# Fitting an Antibody to an Alteromonadales Transcriptional Regulator

The surface covered by the binder was a patchwork of helices and loops, mostly toward the C-terminal end of the target, a transcriptional regulator from Alteromonadales (possibly one domain of it). The binder was an antibody Fv. Every structure and effect on binding came from computation, not experiment.

Target sequence: MSIKALQEAIKFSGGQAALADKLGKKQGHISMWIRRGKIPAEMVLKIEKVSNVPRHELRSDLYPPEEYCFLCRNVGHK

Starting design: VH: QVQLKQSGPGLVQPSQSLSITCTVSGFTSTNSSDHWVRQSPGKGLEWLGVIFSDGDIYYNTPFTSRLSINKDNSKSQVFFKMNSLQSNDTAIYYCARQEDSYNAYIDYWGQGTLVTVSA VL: DILLTQSPVILSVSPGERVSFSCRASQSVYNYLHWYQQRTNGSPRLLIKYTNQPVSGIPSRFSGSGSGTDFTLSINSVESEDIADYYCQQVKYEPVTFGAGTKLELK

Modelled complex:
Amino acid sequence: MSIKALQEAIKFSGGQAALADKLGKKQGHISMWIRRGKIPAEMVLKIEKVSNVPRHELRSDLYPPEEYCFLCRNVGHK
Amino acid sequence: QVQLKQSGPGLVQPSQSLSITCTVSGFTSTNSSDHWVRQSPGKGLEWLGVIFSDGDIYYNTPFTSRLSINKDNSKSQVFFKMNSLQSNDTAIYYCARQEDSYNAYIDYWGQGTLVTVSA
Amino acid sequence: DILLTQSPVILSVSPGERVSFSCRASQSVYNYLHWYQQRTNGSPRLLIKYTNQPVSGIPSRFSGSGSGTDFTLSINSVESEDIADYYCQQVKYEPVTFGAGTKLELK
Repeated sequence: MSIKALQEAIKFSGGQAALADKLGKKQGHISMWIRRGKIPAEMVLKIEKVSNVPRHELRSDLYPPEEYCFLCRNVGHK
Repeated sequence: QVQLKQSGPGLVQPSQSLSITCTVSGFTSTNSSDHWVRQSPGKGLEWLGVIFSDGDIYYNTPFTSRLSINKDNSKSQVFFKMNSLQSNDTAIYYCARQEDSYNAYIDYWGQGTLVTVSA
Repeated sequence: DILLTQSPVILSVSPGERVSFSCRASQSVYNYLHWYQQRTNGSPRLLIKYTNQPVSGIPSRFSGSGSGTDFTLSINSVESEDIADYYCQQVKYEPVTFGAGTKLELK
């Protein structure tokens, strides 16, 4: 599940509006993701970049934890 | 065969800075990342930081304020600088190369530079 | 930080014996666990990558096994050239960490 990770990203960014601004989105998009319990696939890497919350915590179904690695700069790339 | 040759060794006075140059020779990928690791009797092997092939730099948290890693790809050199050394910074310092950023392992190590910080 | 606990601290064996080195991680590192050999006055040398994949040029007597949090390096017949310190390393999580090592010595 990604809601706990999304809430970490919100906290790191300083709130839903702050995260939305960093992503080029509106706060309502963040609220919708929370309500649905799911981050859109195309937003995962952008959220990771601005919040340092790992992609495998945001969407483990798309980025299995076993494929993520600190030294693996390009794992999951493309 | 890739080889890493380090400058050194060094005797450093307390509070001074340490600089080590690591020169890479042999056929090597343009997609390499370079790490620094030190080894001391008190703390064993201790990872200090990395400069990745895309230019991102990460430092181990205790060293963030006094460590600088840079590289010059045109000279095949990696540079390490650490400020404000104290006696507990006495260690052997290694550069180490992750030859391909898609591989999560470090292929090659330098010979080590013994750095002694006088009491 | 991921703590890697190696045991025992020292292994004393006779030539030809089988030995095993233990490394335990404080949380799962999946297969991102590597083994190094370091001889006296030498630099670390990568032996086994990704838990169980020997590096090219490493003698076939070396093997690795395990997963997640519990890992083993084995030498099926120790030779005198194997006298060294052995370290595990995890690269799954920042910062990269090493175990404290196990010293292999001959009786």

Binder residues are marked HC or LC, for heavy or light chain, and unmarked residues belong to the target. Numbering runs sequentially along each chain rather than following an antibody scheme.

## The second heavy loop and third light loop

The first mutant combined HC Asp56→Trp, LC Lys92→Leu and LC Glu94→Pro. What the old residues touched was unknown, because the starting design could not be placed reliably on the target. The model indicated improved binding, and all three swaps were kept.

HC Trp56 lay against Glu48, Lys49, Pro54, Phe70 and Arg73 and hydrogen-bonded to the backbones of Glu48 and Ser51. LC Leu92 met Pro65 and Cys69, while LC Pro94 met His56 and Phe70. Replacing charged side chains probably made this partly nonpolar surface easier to bury, though no single swap could be credited.

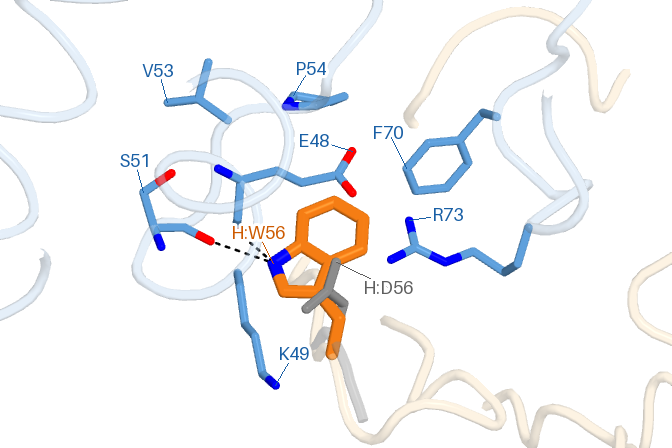
HC Asp56→Trp near target Glu48, Lys49, Phe70 and Arg73, with the old binder overlaid on the new pose, the old side chain gray, the new one orange and target residues blue. Only one of the repeated predictions is pictured each time, with dashes for its possible hydrogen bonds; the description keeps to bonds found in a majority of the models.

## The second and third heavy loops

HC Tyr59→Phe and HC Tyr102→Gln came next. The first tyrosine had hydrogen-bonded through its backbone to Asn52, and the second had grazed Cys72, Asn74 and His77. Predicted affinity fell below that of the best design so far, and no dependable pose emerged. Phenylalanine retains the backbone groups, so the contacts did not readily explain the loss.

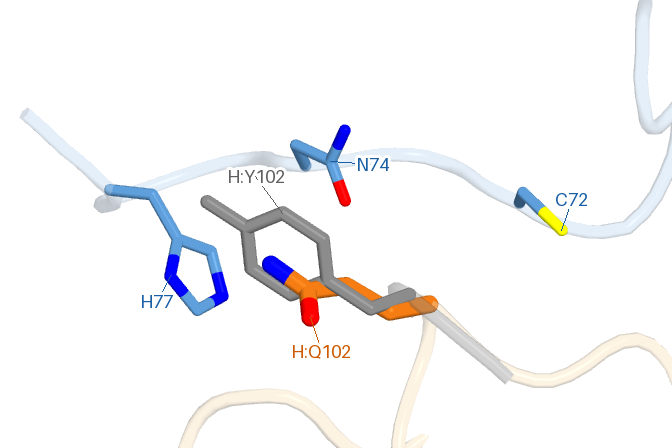
HC Tyr102→Gln with target Cys72, Asn74 and His77.

HC Tyr59→Leu, again at the Asn52 contact, was paired with HC Gln98→Phe, whose glutamine had rested on Leu71 and bonded to its backbone. Modelled recognition was poorer than in the best design so far, and placement was uncertain. Phenylalanine cannot supply glutamine's side-chain hydrogen bond, which may have contributed.

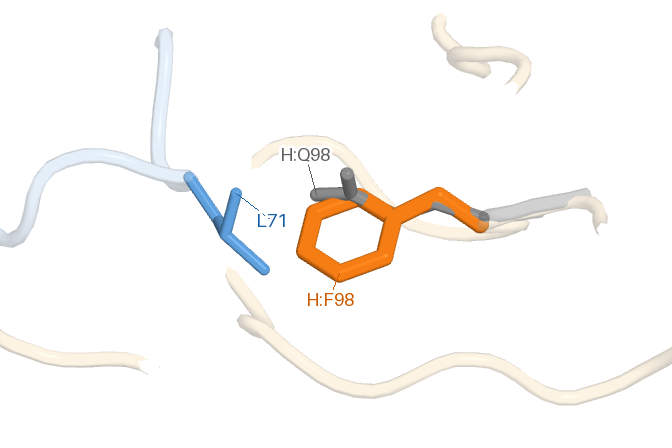
HC Gln98→Phe with target Leu71, overlaid on the earlier pose.

## Heavy and light contacts around the central patch

HC Trp56→Asp and LC Leu92→Gln replaced the ring lying against Lys49, Phe70 and their neighbors and the leucine touching Pro65 and Cys69. The model returned impaired binding, with no trustworthy pose. This supported a preference for nonpolar bulk at one or both positions.

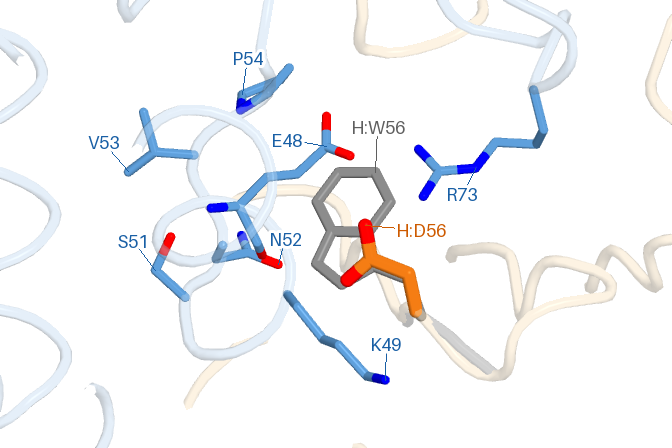
HC Trp56→Asp near target Glu48, Lys49, Pro54 and Arg73, overlaid on the earlier pose.

Another mutant carried HC Phe52→Leu, HC Tyr59→Leu and LC Tyr30→Gly. The phenylalanine had covered Phe70, Leu71 and Arg73, while the tyrosines had met Asn52 and Glu66, respectively. Expected affinity dropped, and the complex was poorly defined. Removing three aromatic rings plausibly left too little packing surface.

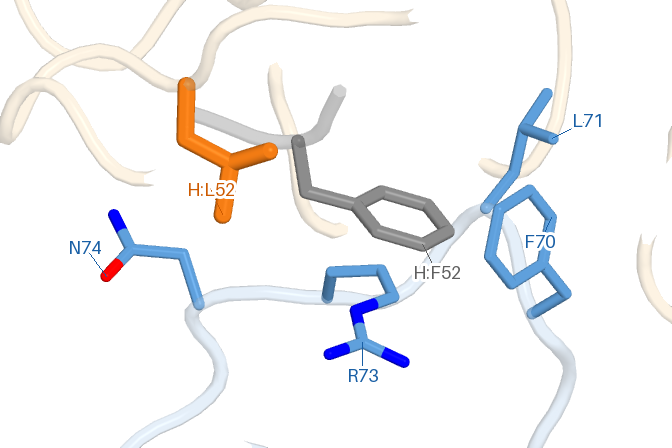
HC Phe52→Leu with target Phe70, Leu71, Arg73 and Asn74.

HC Tyr59→Asn, HC Tyr102→Leu and LC Leu92→Phe altered, in turn, the partner of Asn52, a glancing contact near Cys72, and the packing against Pro65 and Cys69. Computed recognition was poorer, without a reliable pose. Phenylalanine may have crowded the leucine's site, although the loss of HC Tyr59 was also suspect.

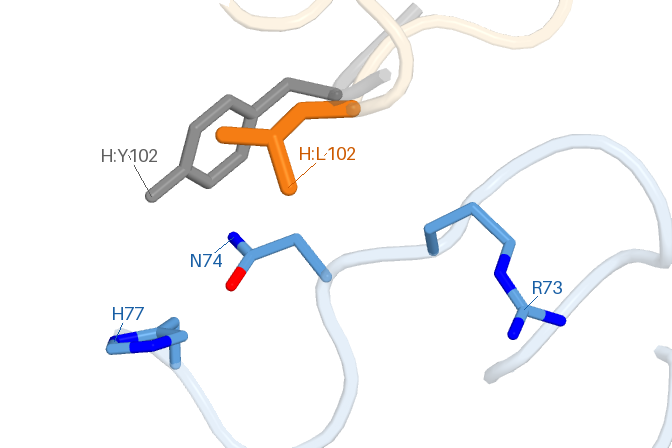
HC Tyr102→Leu with target Arg73, Asn74 and His77, overlaid on the earlier pose.

## Along the target's C-terminal stretch

Still on the background of the first mutant, HC Tyr102→Asn changed that glancing contact, and LC Tyr32→Trp enlarged a ring resting on Cys69. The model indicated improved binding, and both swaps were carried forward.

HC Asn102 only brushed Cys72, and LC Trp32 stayed on Cys69, but HC Ala104 and LC Val96 now reached Leu71. The benefit may therefore have been indirect, through closer seating around that leucine.

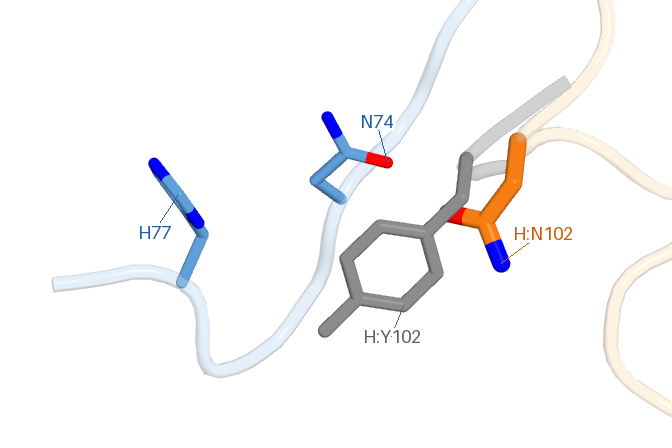
HC Tyr102→Asn with target Asn74 and His77.

HC Ser53→Ala and HC Asn103→Gly removed polar groups that made only faint contact, the serine with Arg73 and the asparagine with Leu71 and Cys72. Predicted affinity rose, making this the best design so far.

The binder shifted. HC Ala53 settled against Asn74 and bonded to it through its own backbone, while HC Gly103 skimmed Val75. HC Asn31 gained hydrogen bonds to the backbones of Asn74 and His77, and HC Val50 reached Phe70, although HC Trp56 lost Ser51 and Pro54. Smaller side chains perhaps let the loops settle closer to Asn74.

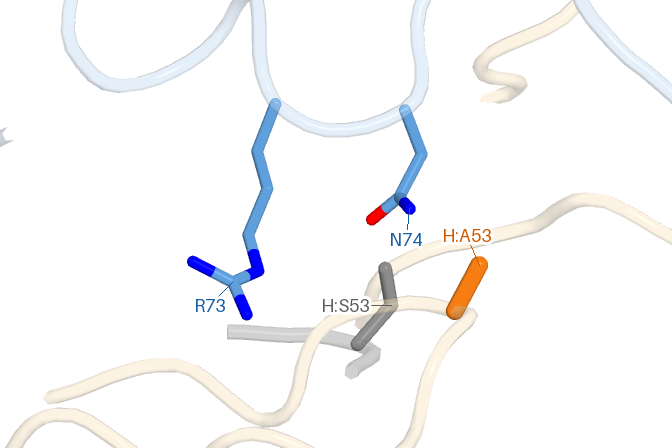
HC Ser53→Ala with target Arg73 and Asn74.

## Around target Phe70 and Leu71

HC Phe52→Ser, HC Tyr58→Phe and LC Leu92→Met were tried together. The phenylalanine had covered Phe70, Leu71 and Arg73, and the tyrosine Asn52 and Phe70. The leucine had touched Pro65 and Cys69, its backbone bonding to His56 and Phe70. Modelled recognition was far poorer than in the best design so far.

HC Phe58 and LC Met92 preserved most contacts, whereas HC Ser52 merely grazed Arg73 and Asn74, and HC Ala53 lost its hold on Asn74. The missing ring at HC 52 was the likeliest cause.

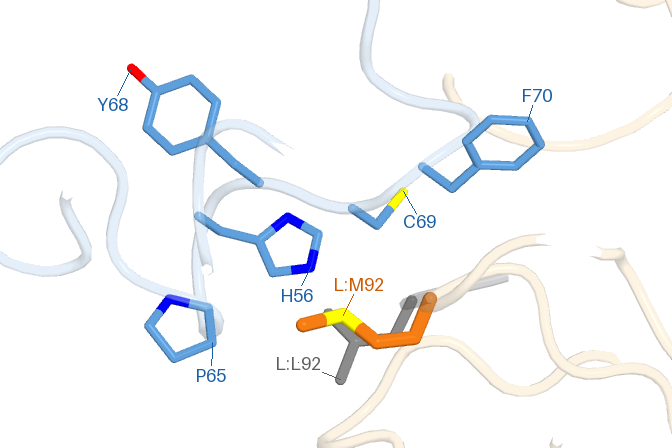
LC Leu92→Met with target His56, Pro65, Cys69 and Phe70.

HC Phe52→Trp enlarged that same ring over Phe70, Leu71 and Arg73, and HC Ile106→Phe replaced a residue with no lasting target contact. The model returned improved binding, and both swaps were retained.

HC Trp52 kept the packing and added a hydrogen bond to Asn52, while HC Phe106 reached Leu71. LC Val91 gained a backbone bond with Leu71, although some contacts disappeared, including the bond from HC Ala53 to Asn74. The larger aromatics probably enclosed the hydrophobic patch more fully.

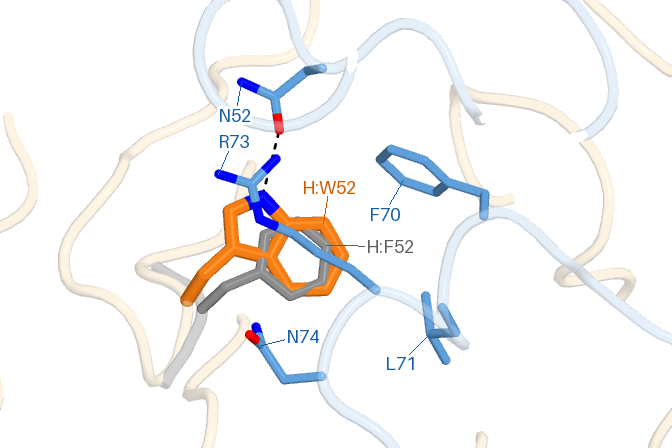
HC Phe52→Trp with target Asn52, Phe70, Leu71 and Arg73, the old binder overlaid on the new pose.

## The third heavy loop and the rim

HC Ser32→Ala and HC Ser101→Pro changed two serines that lacked persistent target contacts. Expected affinity fell sharply. HC Pro101 lightly touched Leu71, Cys72 and Arg73 in a shifted pose. Despite some new contacts, HC Trp47 left Phe70 and HC Trp52 lost its bond to Asn52. Proline restricts backbone geometry and may have reshaped the loop.

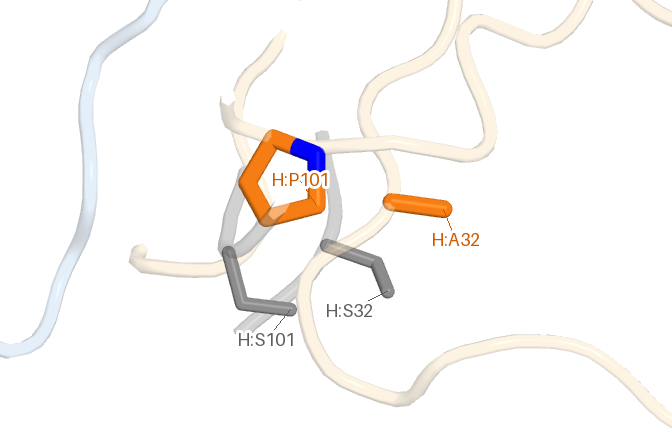
HC Ser101→Pro and HC Ser32→Ala, with no target residue close enough to draw.

The next mutant combined HC Trp52→Ala, HC Ala104→Phe and LC Tyr30→Arg. The tryptophan had engaged Asn52, Phe70, Leu71 and Arg73, the alanine Leu71 and Cys72, and the tyrosine Pro65 and Glu66. Computed recognition was much poorer, with no credible placement. A cavity at HC 52 and crowding at HC 104 were both plausible.

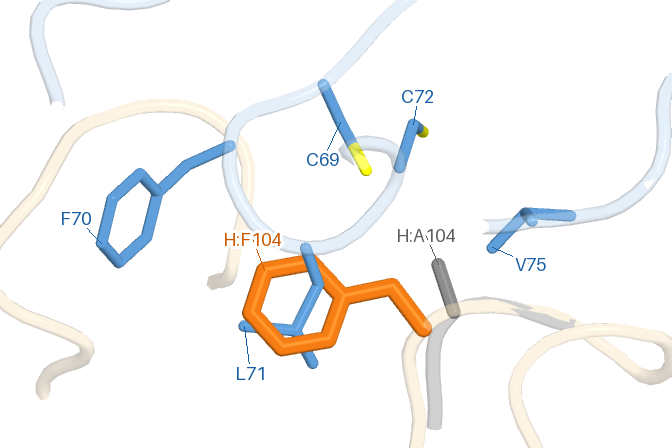
HC Ala104→Phe near target Phe70, Leu71 and Cys72, overlaid on the earlier pose.

HC Tyr105→Leu and LC Tyr30→His replaced one tyrosine that skimmed Leu71 and another that lay on Pro65 and Glu66. The model indicated severely impaired binding and left the pose uncertain. Histidine may have covered Pro65 less well, or HC Tyr105 may have supported its own loop.

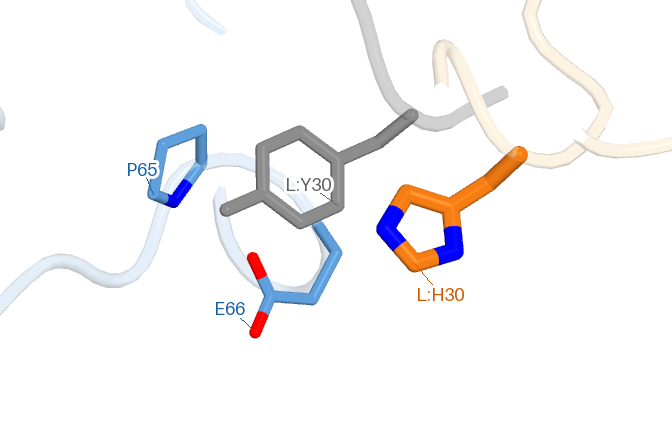
LC Tyr30→His with target Pro65 and Glu66.

HC Asn31→Ser, HC Ser101→Pro and LC Val55→Met followed. Of the old residues, only the asparagine had made steady contact, hydrogen-bonding to the backbone of Asn74. Predicted affinity dropped steeply, and no dependable complex emerged. Serine may have been too short for that bond, and the proline was again suspect.

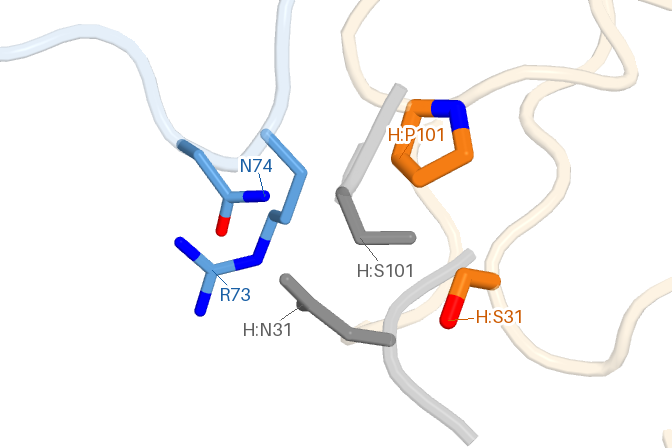
HC Ser101→Pro and HC Asn31→Ser with target Arg73 and Asn74.

HC Ser101→Pro was then joined by LC Tyr93→Ser, which removed a ring lying against His56 and Glu57. Modelled recognition was far poorer than in the best design so far, and the binder could not be placed reliably. Lost rim packing may have compounded a distorted heavy loop.

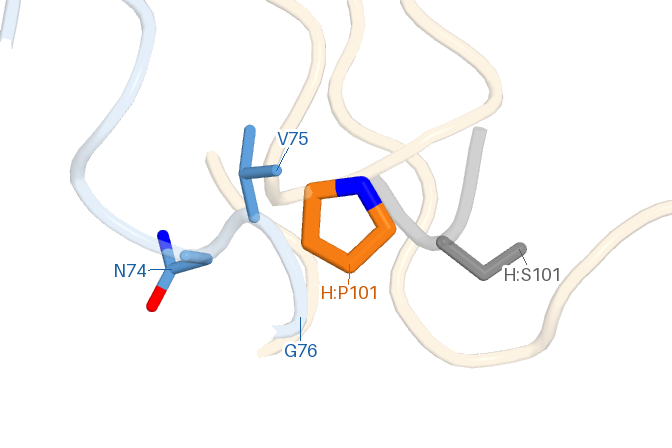
HC Ser101→Pro with target Asn74, Val75 and Gly76, overlaid on the earlier pose.

HC Gly55→Asp and HC Ser101→Pro both replaced residues without a steady target partner. The model returned greatly impaired binding and no clear pose. Direct contacts offered no explanation, but both swaps reduced backbone freedom, which suggested a problem of loop shape.

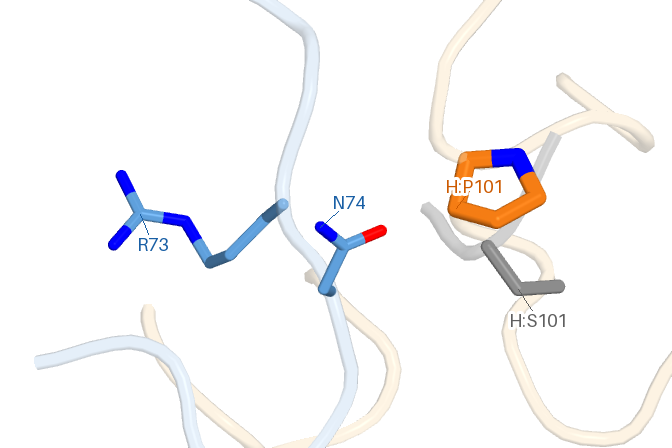
HC Ser101→Pro with target Arg73 and Asn74.

## The whole interface

The best design overall was the mutant that introduced HC Phe52→Trp and HC Ile106→Phe. It also carried HC Ala53, HC Trp56, HC Asn102, HC Gly103, LC Trp32, LC Leu92 and LC Pro94, and its predicted binding was far better than that of the starting design.

Final design: VH: QVQLKQSGPGLVQPSQSLSITCTVSGFTSTNSSDHWVRQSPGKGLEWLGVIWADGWIYYNTPFTSRLSINKDNSKSQVFFKMNSLQSNDTAIYYCARQEDSNGAYFDYWGQGTLVTVSA VL: DILLTQSPVILSVSPGERVSFSCRASQSVYNWLHWYQQRTNGSPRLLIKYTNQPVSGIPSRFSGSGSGTDFTLSINSVESEDIADYYCQQVLYPPVTFGAGTKLELK

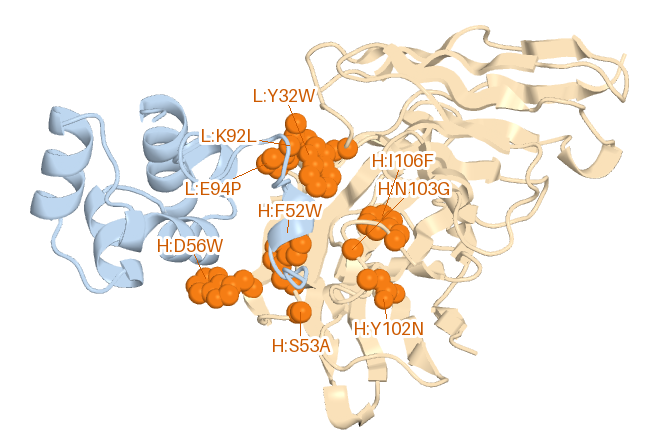
The final complex, with the target pale blue, the binder pale orange and side chains that differ from the start as orange spheres.

The predictions favored a binder that enclosed target Phe70 and Leu71 with aromatics at HC 47, HC 52, HC 58 and HC 106, beside a small alanine at HC 104 and a proline at LC 94. Around this center, they favored tryptophans at HC 56 and LC 32, leucine at LC 92, and tyrosines at LC 30 and LC 93. Small residues suited HC 53 and HC 103. The amides of HC Asn31 and HC Gln98, and the backbones of LC Val91 and LC Leu92, supplied hydrogen bonds to the target's main chain.

The predictions disfavored mutants that shrank HC 52, restored aspartate at HC 56, replaced HC Tyr59 or the rim tyrosines at LC 30 and LC 93, or put proline at HC 101. Because the swaps always came in groups, each of these preferences remained an inference.